User: The target is a DUF5318 family protein from Corynebacterium, or possibly one domain of it: MTGVSWTETRNHQLDRQRLLAEYRRGEISAEELRQSSRRLIDAADFHGEPQVRPCPLCGKRTLKNVIWIFGDNLGKIAGTARSRREVEALAETYGDITAHIVEVCVHCRWNVLLREMLVRVGSGTSKPRVEEK

The starting design is a 68-residue minibinder: MSRRERLERRGRRALRAMRRLARDNPEGREIVLEFEFLFRLALRAGLYRTAERFLAIFVEEFREELSQ

Structure prediction before any mutation:
Amino acid sequence: MTGVSWTETRNHQLDRQRLLAEYRRGEISAEELRQSSRRLIDAADFHGEPQVRPCPLCGKRTLKNVIWIFGDNLGKIAGTARSRREVEALAETYGDITAHIVEVCVHCRWNVLLREMLVRVGSGTSKPRVEEK
Amino acid sequence: MSRRERLERRGRRALRAMRRLARDNPEGREIVLEFEFLFRLALRAGLYRTAERFLAIFVEEFREELSQ
Repeated sequence: MTGVSWTETRNHQLDRQRLLAEYRRGEISAEELRQSSRRLIDAADFHGEPQVRPCPLCGKRTLKNVIWIFGDNLGKIAGTARSRREVEALAETYGDITAHIVEVCVHCRWNVLLREMLVRVGSGTSKPRVEEK
Repeated sequence: MSRRERLERRGRRALRAMRRLARDNPEGREIVLEFEFLFRLALRAGLYRTAERFLAIFVEEFREELSQ
């Protein structure tokens, strides 16, 4: 019954806007922006949450939001893509998890960081109500 | 020099070497892309053990790729 909290520690939406403005101005090429590895694409296909907005580079509706987890307590699990539910279960086991939310186009290999989140299991996420049965 | 700066320097050095060696190796280039992605994210979060682990893992994976 312990709640898991997700706290945003960084927001990269302005950085995303600036990067795309640079692209539209020709200051950065599409090739420079299409740097997803094959493994990142495969992970996005499997674990990614589909998005309705189109890819800003290729225009197709192929965007996925992928959660990538990190933590000095995670060992081999660090650097893997997980569903939200899996991240919460892992936080129960391993403690605090850093989650990067990454936007990935599985068609053209665009990717950009959207958010950094701290995922915590804490007895303080909600105060238990004392409703004895 | 901070631990972050020291580790970041090690990572950049490794990336430069790996990119050079992967010029004609598409699978090597994929390893470099994945390493750069994961290593940078770990460093941004201040997770130095995680970043060191990635450095070790991907250098080894790259070495194995070159030996094929």

What is the site like?

Reply: The target offers a helical stretch bearing R38, R39 and L40, a strand surface including W68, F70 and H100, and a loop around D72. The binder meets these mainly with its second and third helices. Every structure and binding outcome here is computed, and none is measured.

User: Binder R53, in helix 3, touches target G75 and K76 and hydrogen-bonds to the G75 backbone. Is R53->I an improvement over the start?

Reply: No, it is a predicted step backward. Isoleucine makes no lasting target contact, probably because it lacks arginine's reach and hydrogen-bonding tip.

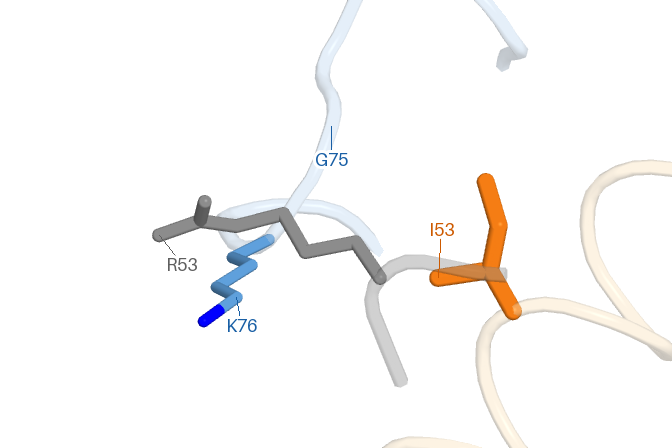
R53->I beside target G75 and K76, with the old side chain gray, the new one orange and target residues blue. Dashes in these pictures mark polar contacts in a single prediction; the text follows the consensus of the predictions, so the two can differ.

User: Binder L33, in helix 2, rests against target Q35 and S37. With L33->D, would binding get stronger?

Reply: No, it is predicted to weaken sharply. The mutant has no reliable bound arrangement. Partly burying a charge where leucine sat may be costly.

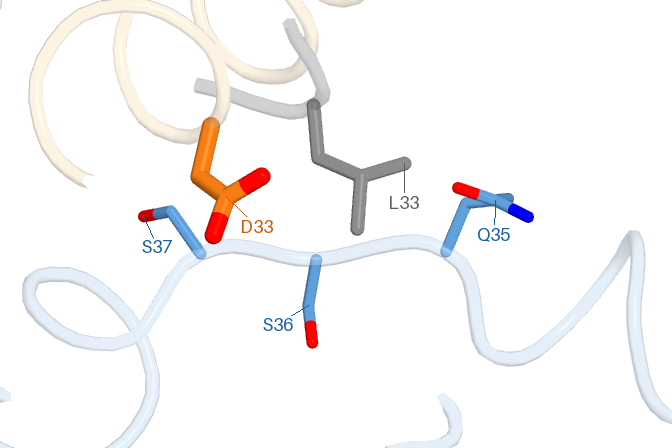
L33->D near target Q35, S36 and S37.

User: Binder F54, in helix 3, lies against target F70, A78 and G79. Characterise the effect of F54->L.

Reply: Unfavourable: modelled binding suffers. Leucine only grazes target F70 and A78, suggesting that it takes a broad ring to cover this patch.

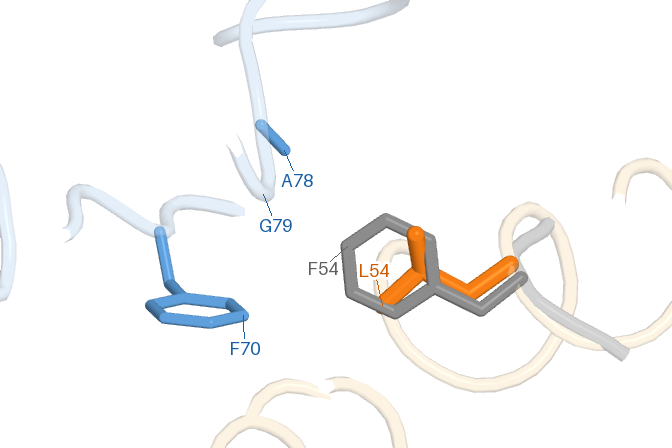
F54->L with target F70, A78 and G79.

User: Binder E34, in helix 2, leans on target R39 and forms a salt bridge with it. Does E34->D make it bind better?

Reply: Yes, predicted binding goes up, and this mutant becomes the incumbent, the design that further changes build on. Aspartate still touches target R39 and hydrogen-bonds to S37. The shorter acid seems better placed for that serine.

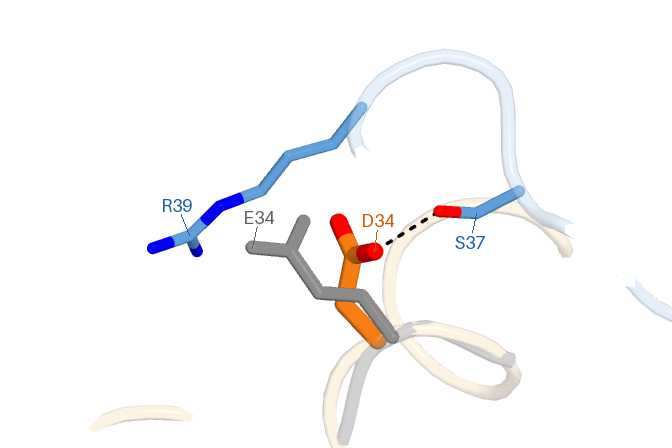
E34->D between target S37 and R39.

User: Binder R53 still reaches target K76 and the G75 backbone. Is R53->I an improvement over this incumbent?

Reply: No, it again loses ground in the prediction. Isoleucine touches only target G75, without the hydrogen bond, and binder R44 leaves target L113. Binder D34 and E61 gain salt bridges to target R39, apparently too little compensation.

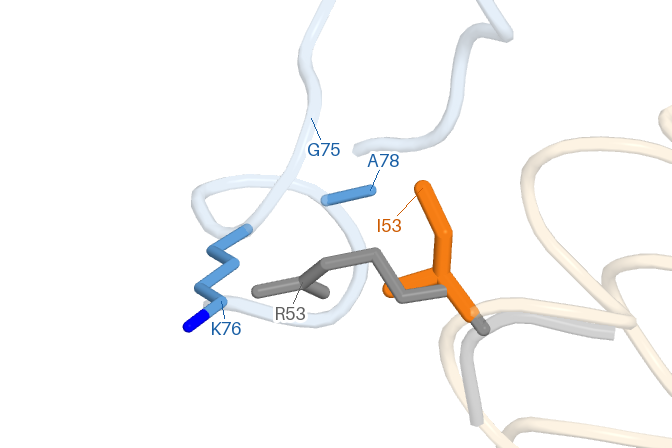
R53->I near target G75, K76 and A78.

User: Binder E30, in helix 2, sits against target R38 and hydrogen-bonds to its backbone. Would E30->A strengthen binding?

Reply: No, it is expected to weaken greatly, and no dependable pose emerges. Alanine's side chain cannot form that hydrogen bond, so an anchor may be lost.

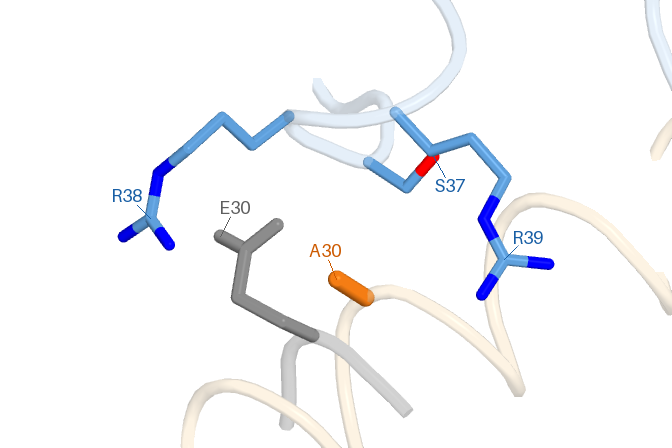
E30->A alongside target S37, R38 and R39.

User: Characterise L33->G, which removes the binder side chain lying against target Q35 and S37.

Reply: Strongly unfavourable in the prediction, with the binder's placement left uncertain. Glycine offers little contact surface and tends to loosen helices, and either could matter.

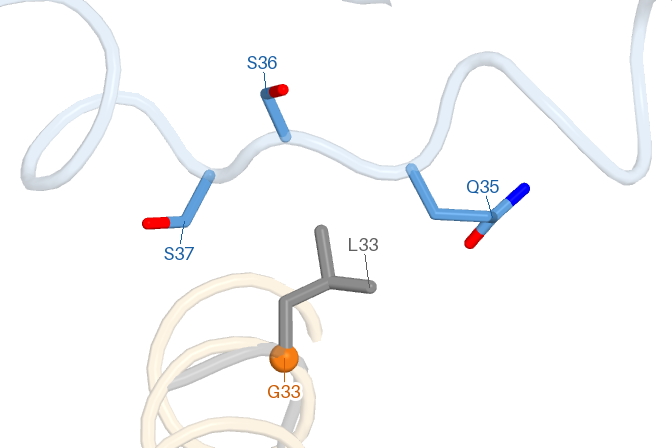
L33->G laid onto the earlier design's pose, with target Q35, S36 and S37.

User: Binder L38, in helix 2, contacts target W68, F70 and G79. Does L38->F help it bind?

Reply: Yes, computed binding rises, and F38 joins D34 in the incumbent. The ring keeps those contacts and also reaches target R39 and L40, while binder D34 gains a salt bridge to target R39. Phenylalanine probably fills this aromatic patch more completely.

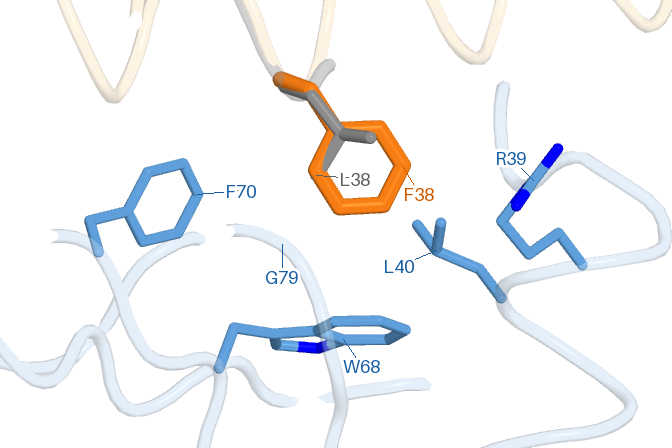
L38->F among target R39, L40, W68, F70 and G79.

User: Binder A42, in helix 2, touches target F70. Is A42->Y an improvement over the incumbent?

Reply: No, it is a large predicted step backward, with no trustworthy pose. Tyrosine may simply be too bulky for the space beside target F70.

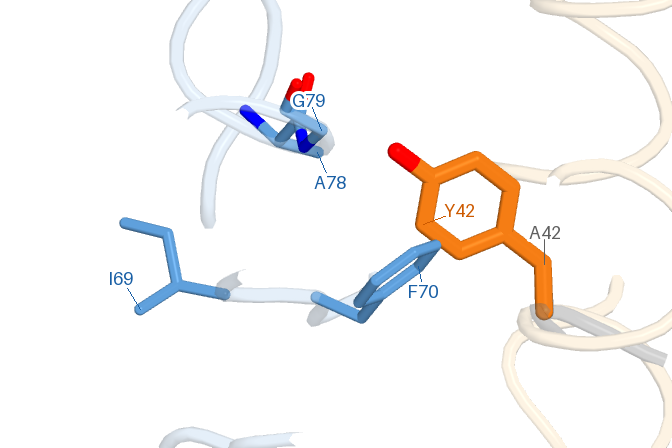
A42->Y laid onto the earlier design's pose, with target I69, F70, A78 and G79.

User: Binder E30 now has a salt bridge to target R109 as well as its hold on R38. If the binder carried E30->Y, would binding strengthen?

Reply: No, modelled binding would fall steeply. Tyrosine merely brushes target S37, R38 and R109. Binder L33 and F37 lose contact with target S37 and W68 respectively, and binder L41 loses its backbone hydrogen bond to target H100. The large neutral ring may unsettle the whole helix.

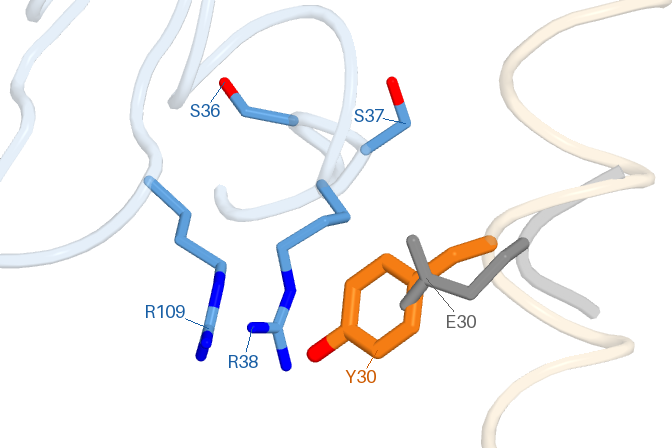
E30->Y near target S36, S37, R38 and R109.

User: Binder F58, in helix 3, only skims target R39. Characterise the effect of F58->Q.

Reply: Very unfavourable: predicted binding suffers badly. Glutamine finds no consistent target partner, and binder R49 loses a hydrogen bond to the target D72 backbone. The contacts hardly explain so large a drop. Perhaps the ring supports the binder's own fold.

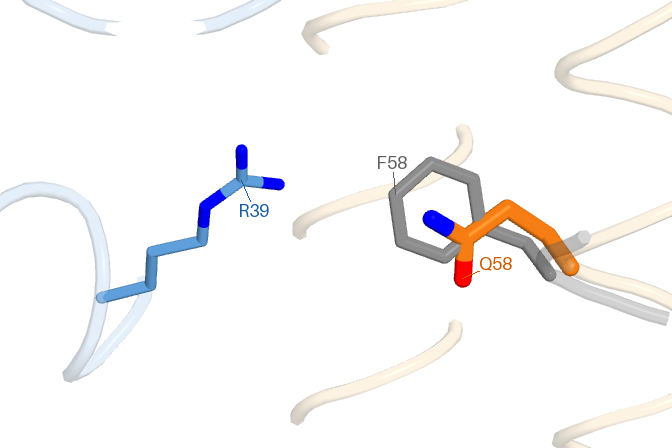
F58->Q beside target R39.

User: Does E30->N, replacing the binder acid that holds target R38 and R109, give better binding?

Reply: No, it is predicted to bind far worse. Asparagine touches target S37 and R38 and keeps the R38 backbone hydrogen bond, but the R109 salt bridge is gone. Binder L41 also loses its bond to target H100, and binder R44 leaves target L113. The hydrogen bond alone seems insufficient without glutamate's charge and length.

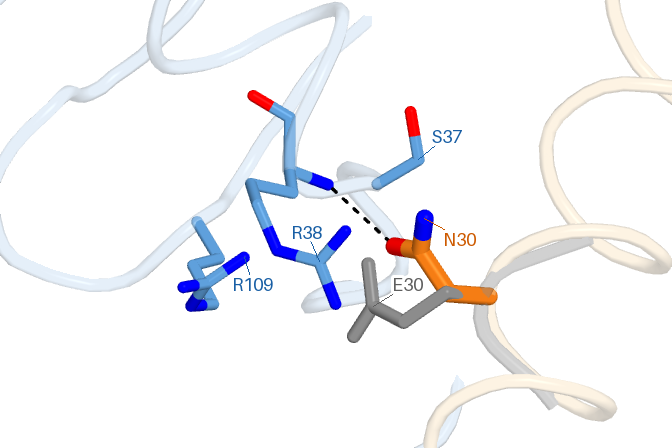
E30->N with target S37, R38 and R109.

User: With binder E30 engaging both target R38 and R109, is E30->A an improvement on the present incumbent?

Reply: No, it is a major computed setback. Alanine lies against target S36 and S37, and the binder appears to shift. New contacts form, including binder F37 with target L113, but binder E27 loses its salt bridge to target R38, and binder L33 and D34 slip off target S37 and R39. Glutamate may keep helix 2 in register.

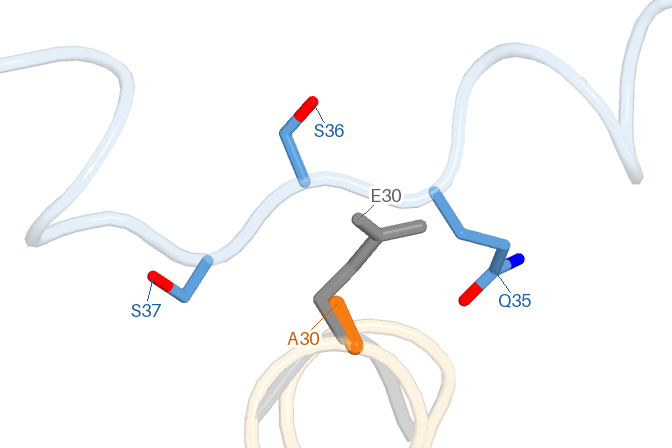
E30->A with target Q35, S36 and S37, the old binder laid onto the new pose.

User: Binder L41, in helix 2, nestles against target F70, H100 and L113, and its backbone hydrogen-bonds to H100. Would L41->H make binding stronger?

Reply: Yes, it is predicted to get stronger, so H41 is carried forward. Histidine keeps the same neighbours and hydrogen-bonds to target H100 through its side chain. Binder R44 gains contact with target E116, although binder A42 leaves target F70 and binder R49 loses a bond to the target D72 backbone. A polar ring plausibly suits this partly polar surface.

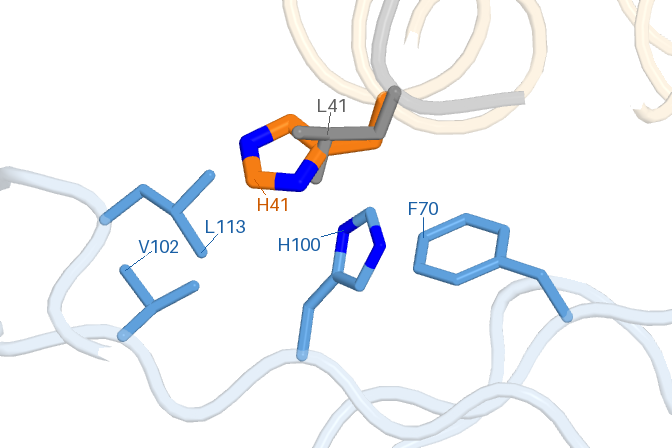
L41->H among target F70, H100, V102 and L113.

User: Binder E61, in helix 3, forms a salt bridge with target R39. Characterise E61->W.

Reply: Unfavourable: computed binding suffers heavily. Tryptophan rests on target R39 and G79 but cannot pair charges. Binder E30, F38 and R44 also lose their links to target R109, L40 and E116 respectively. Added bulk seems a poor substitute for the acid.

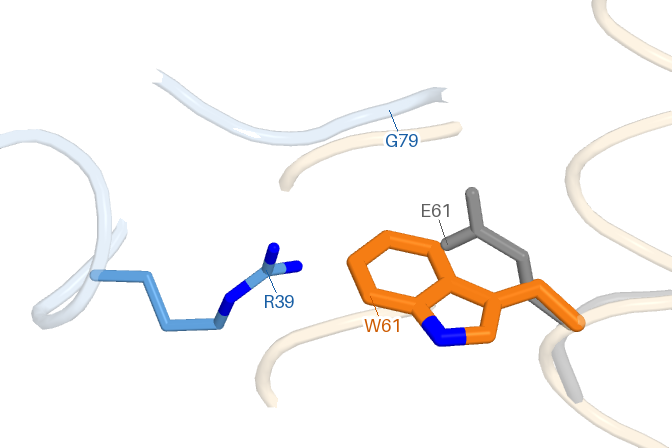
E61->W with target R39 and G79, the old binder laid onto the new pose.

User: Binder F54 still covers target F70, A78 and G79. Does F54->L bind better in this background?

Reply: No, predicted binding is worse. Leucine again scarcely reaches target F70 and A78, and binder E30 loses its salt bridge to target R109. The smaller side chain probably leaves a gap.

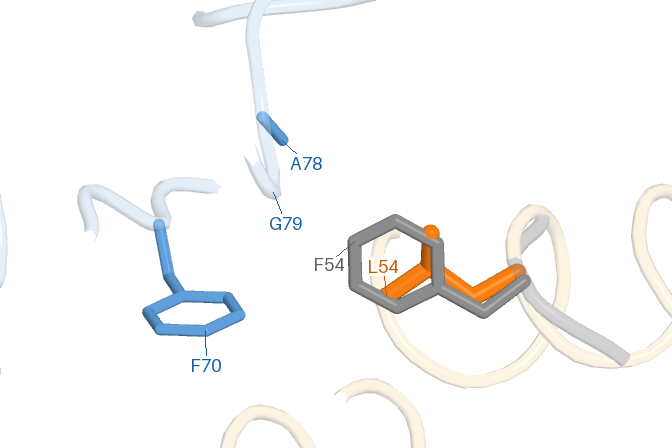
F54->L near target F70, A78 and G79.

User: Is F58->D, at the binder ring that lightly brushes target R39, an improvement over the incumbent?

Reply: No, it is a modelled step backward. Aspartate makes no stable target contact, binder D34 and E61 lose their salt bridges to target R39, and binder F54 leaves target G79. As with glutamine, removing the ring may leave its neighbours less well supported.

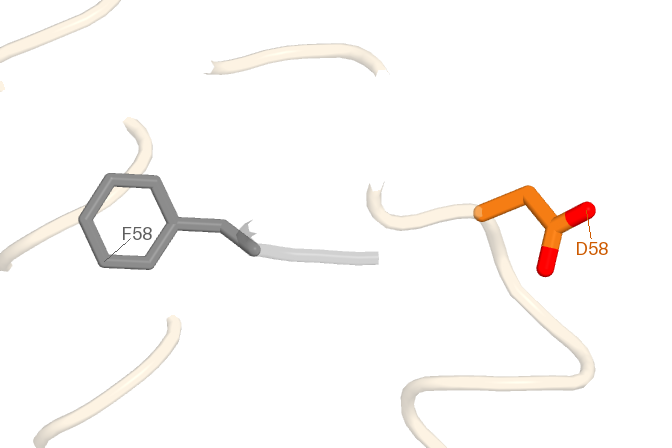
F58->D, the old binder laid onto the new pose, with no target residue close enough to draw.

User: Binder E30 retains its bonds to target R109 and the R38 backbone. Would E30->I strengthen binding?

Reply: No, it is predicted to weaken severely. Isoleucine makes only glancing contact with target S37 and R38. It can supply neither polar interaction, which likely explains the loss.

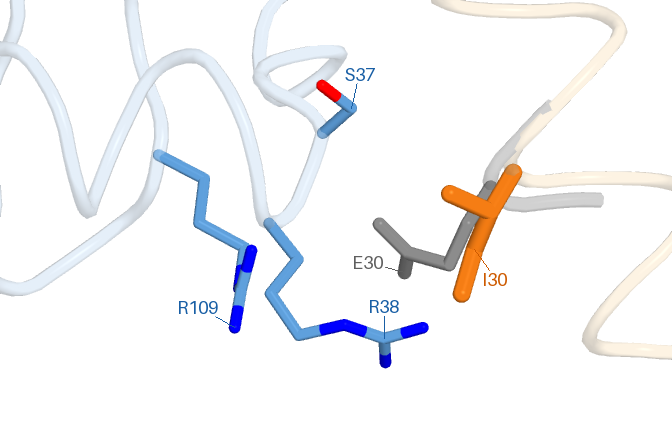
E30->I beside target S37, R38 and R109.

User: Which design is best overall?

Reply: The E34->D/L38->F/L41->H mutant, which has a confidently modelled interface and is predicted to bind far better than the start: MSRRERLERRGRRALRAMRRLARDNPEGREIVLDFEFFFRHALRAGLYRTAERFLAIFVEEFREELSQ

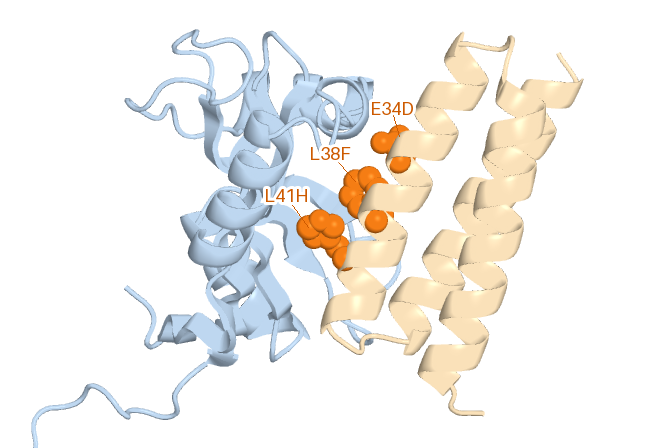
The whole final complex, with the target pale blue, the binder pale orange and the side chains of E34->D/L38->F/L41->H as orange spheres.

User: What does this target want from a binder?

Reply: The predictions favour acids facing the target's arginines: binder E30 at target R38 and R109, binder E61 at target R39, and the short binder D34 between target S37 and R39. Around target F70 they favour rings, with binder F38 and F54 covering the nonpolar surface and binder H41 bonding to target H100.

They also favour keeping the binder's nonpolar L33, long R53 and aromatic F58, even though F58 hardly meets the target. Binder E27, F37, R44, L47, R49 and T50 complete the modelled interface, but no mutant tests them.

The predictions argue against neutral replacements at binder positions 30 and 61, aspartate or glycine at 33, tyrosine's bulk at 42, smaller aliphatic side chains at 53 and 54, and polar ones at 58.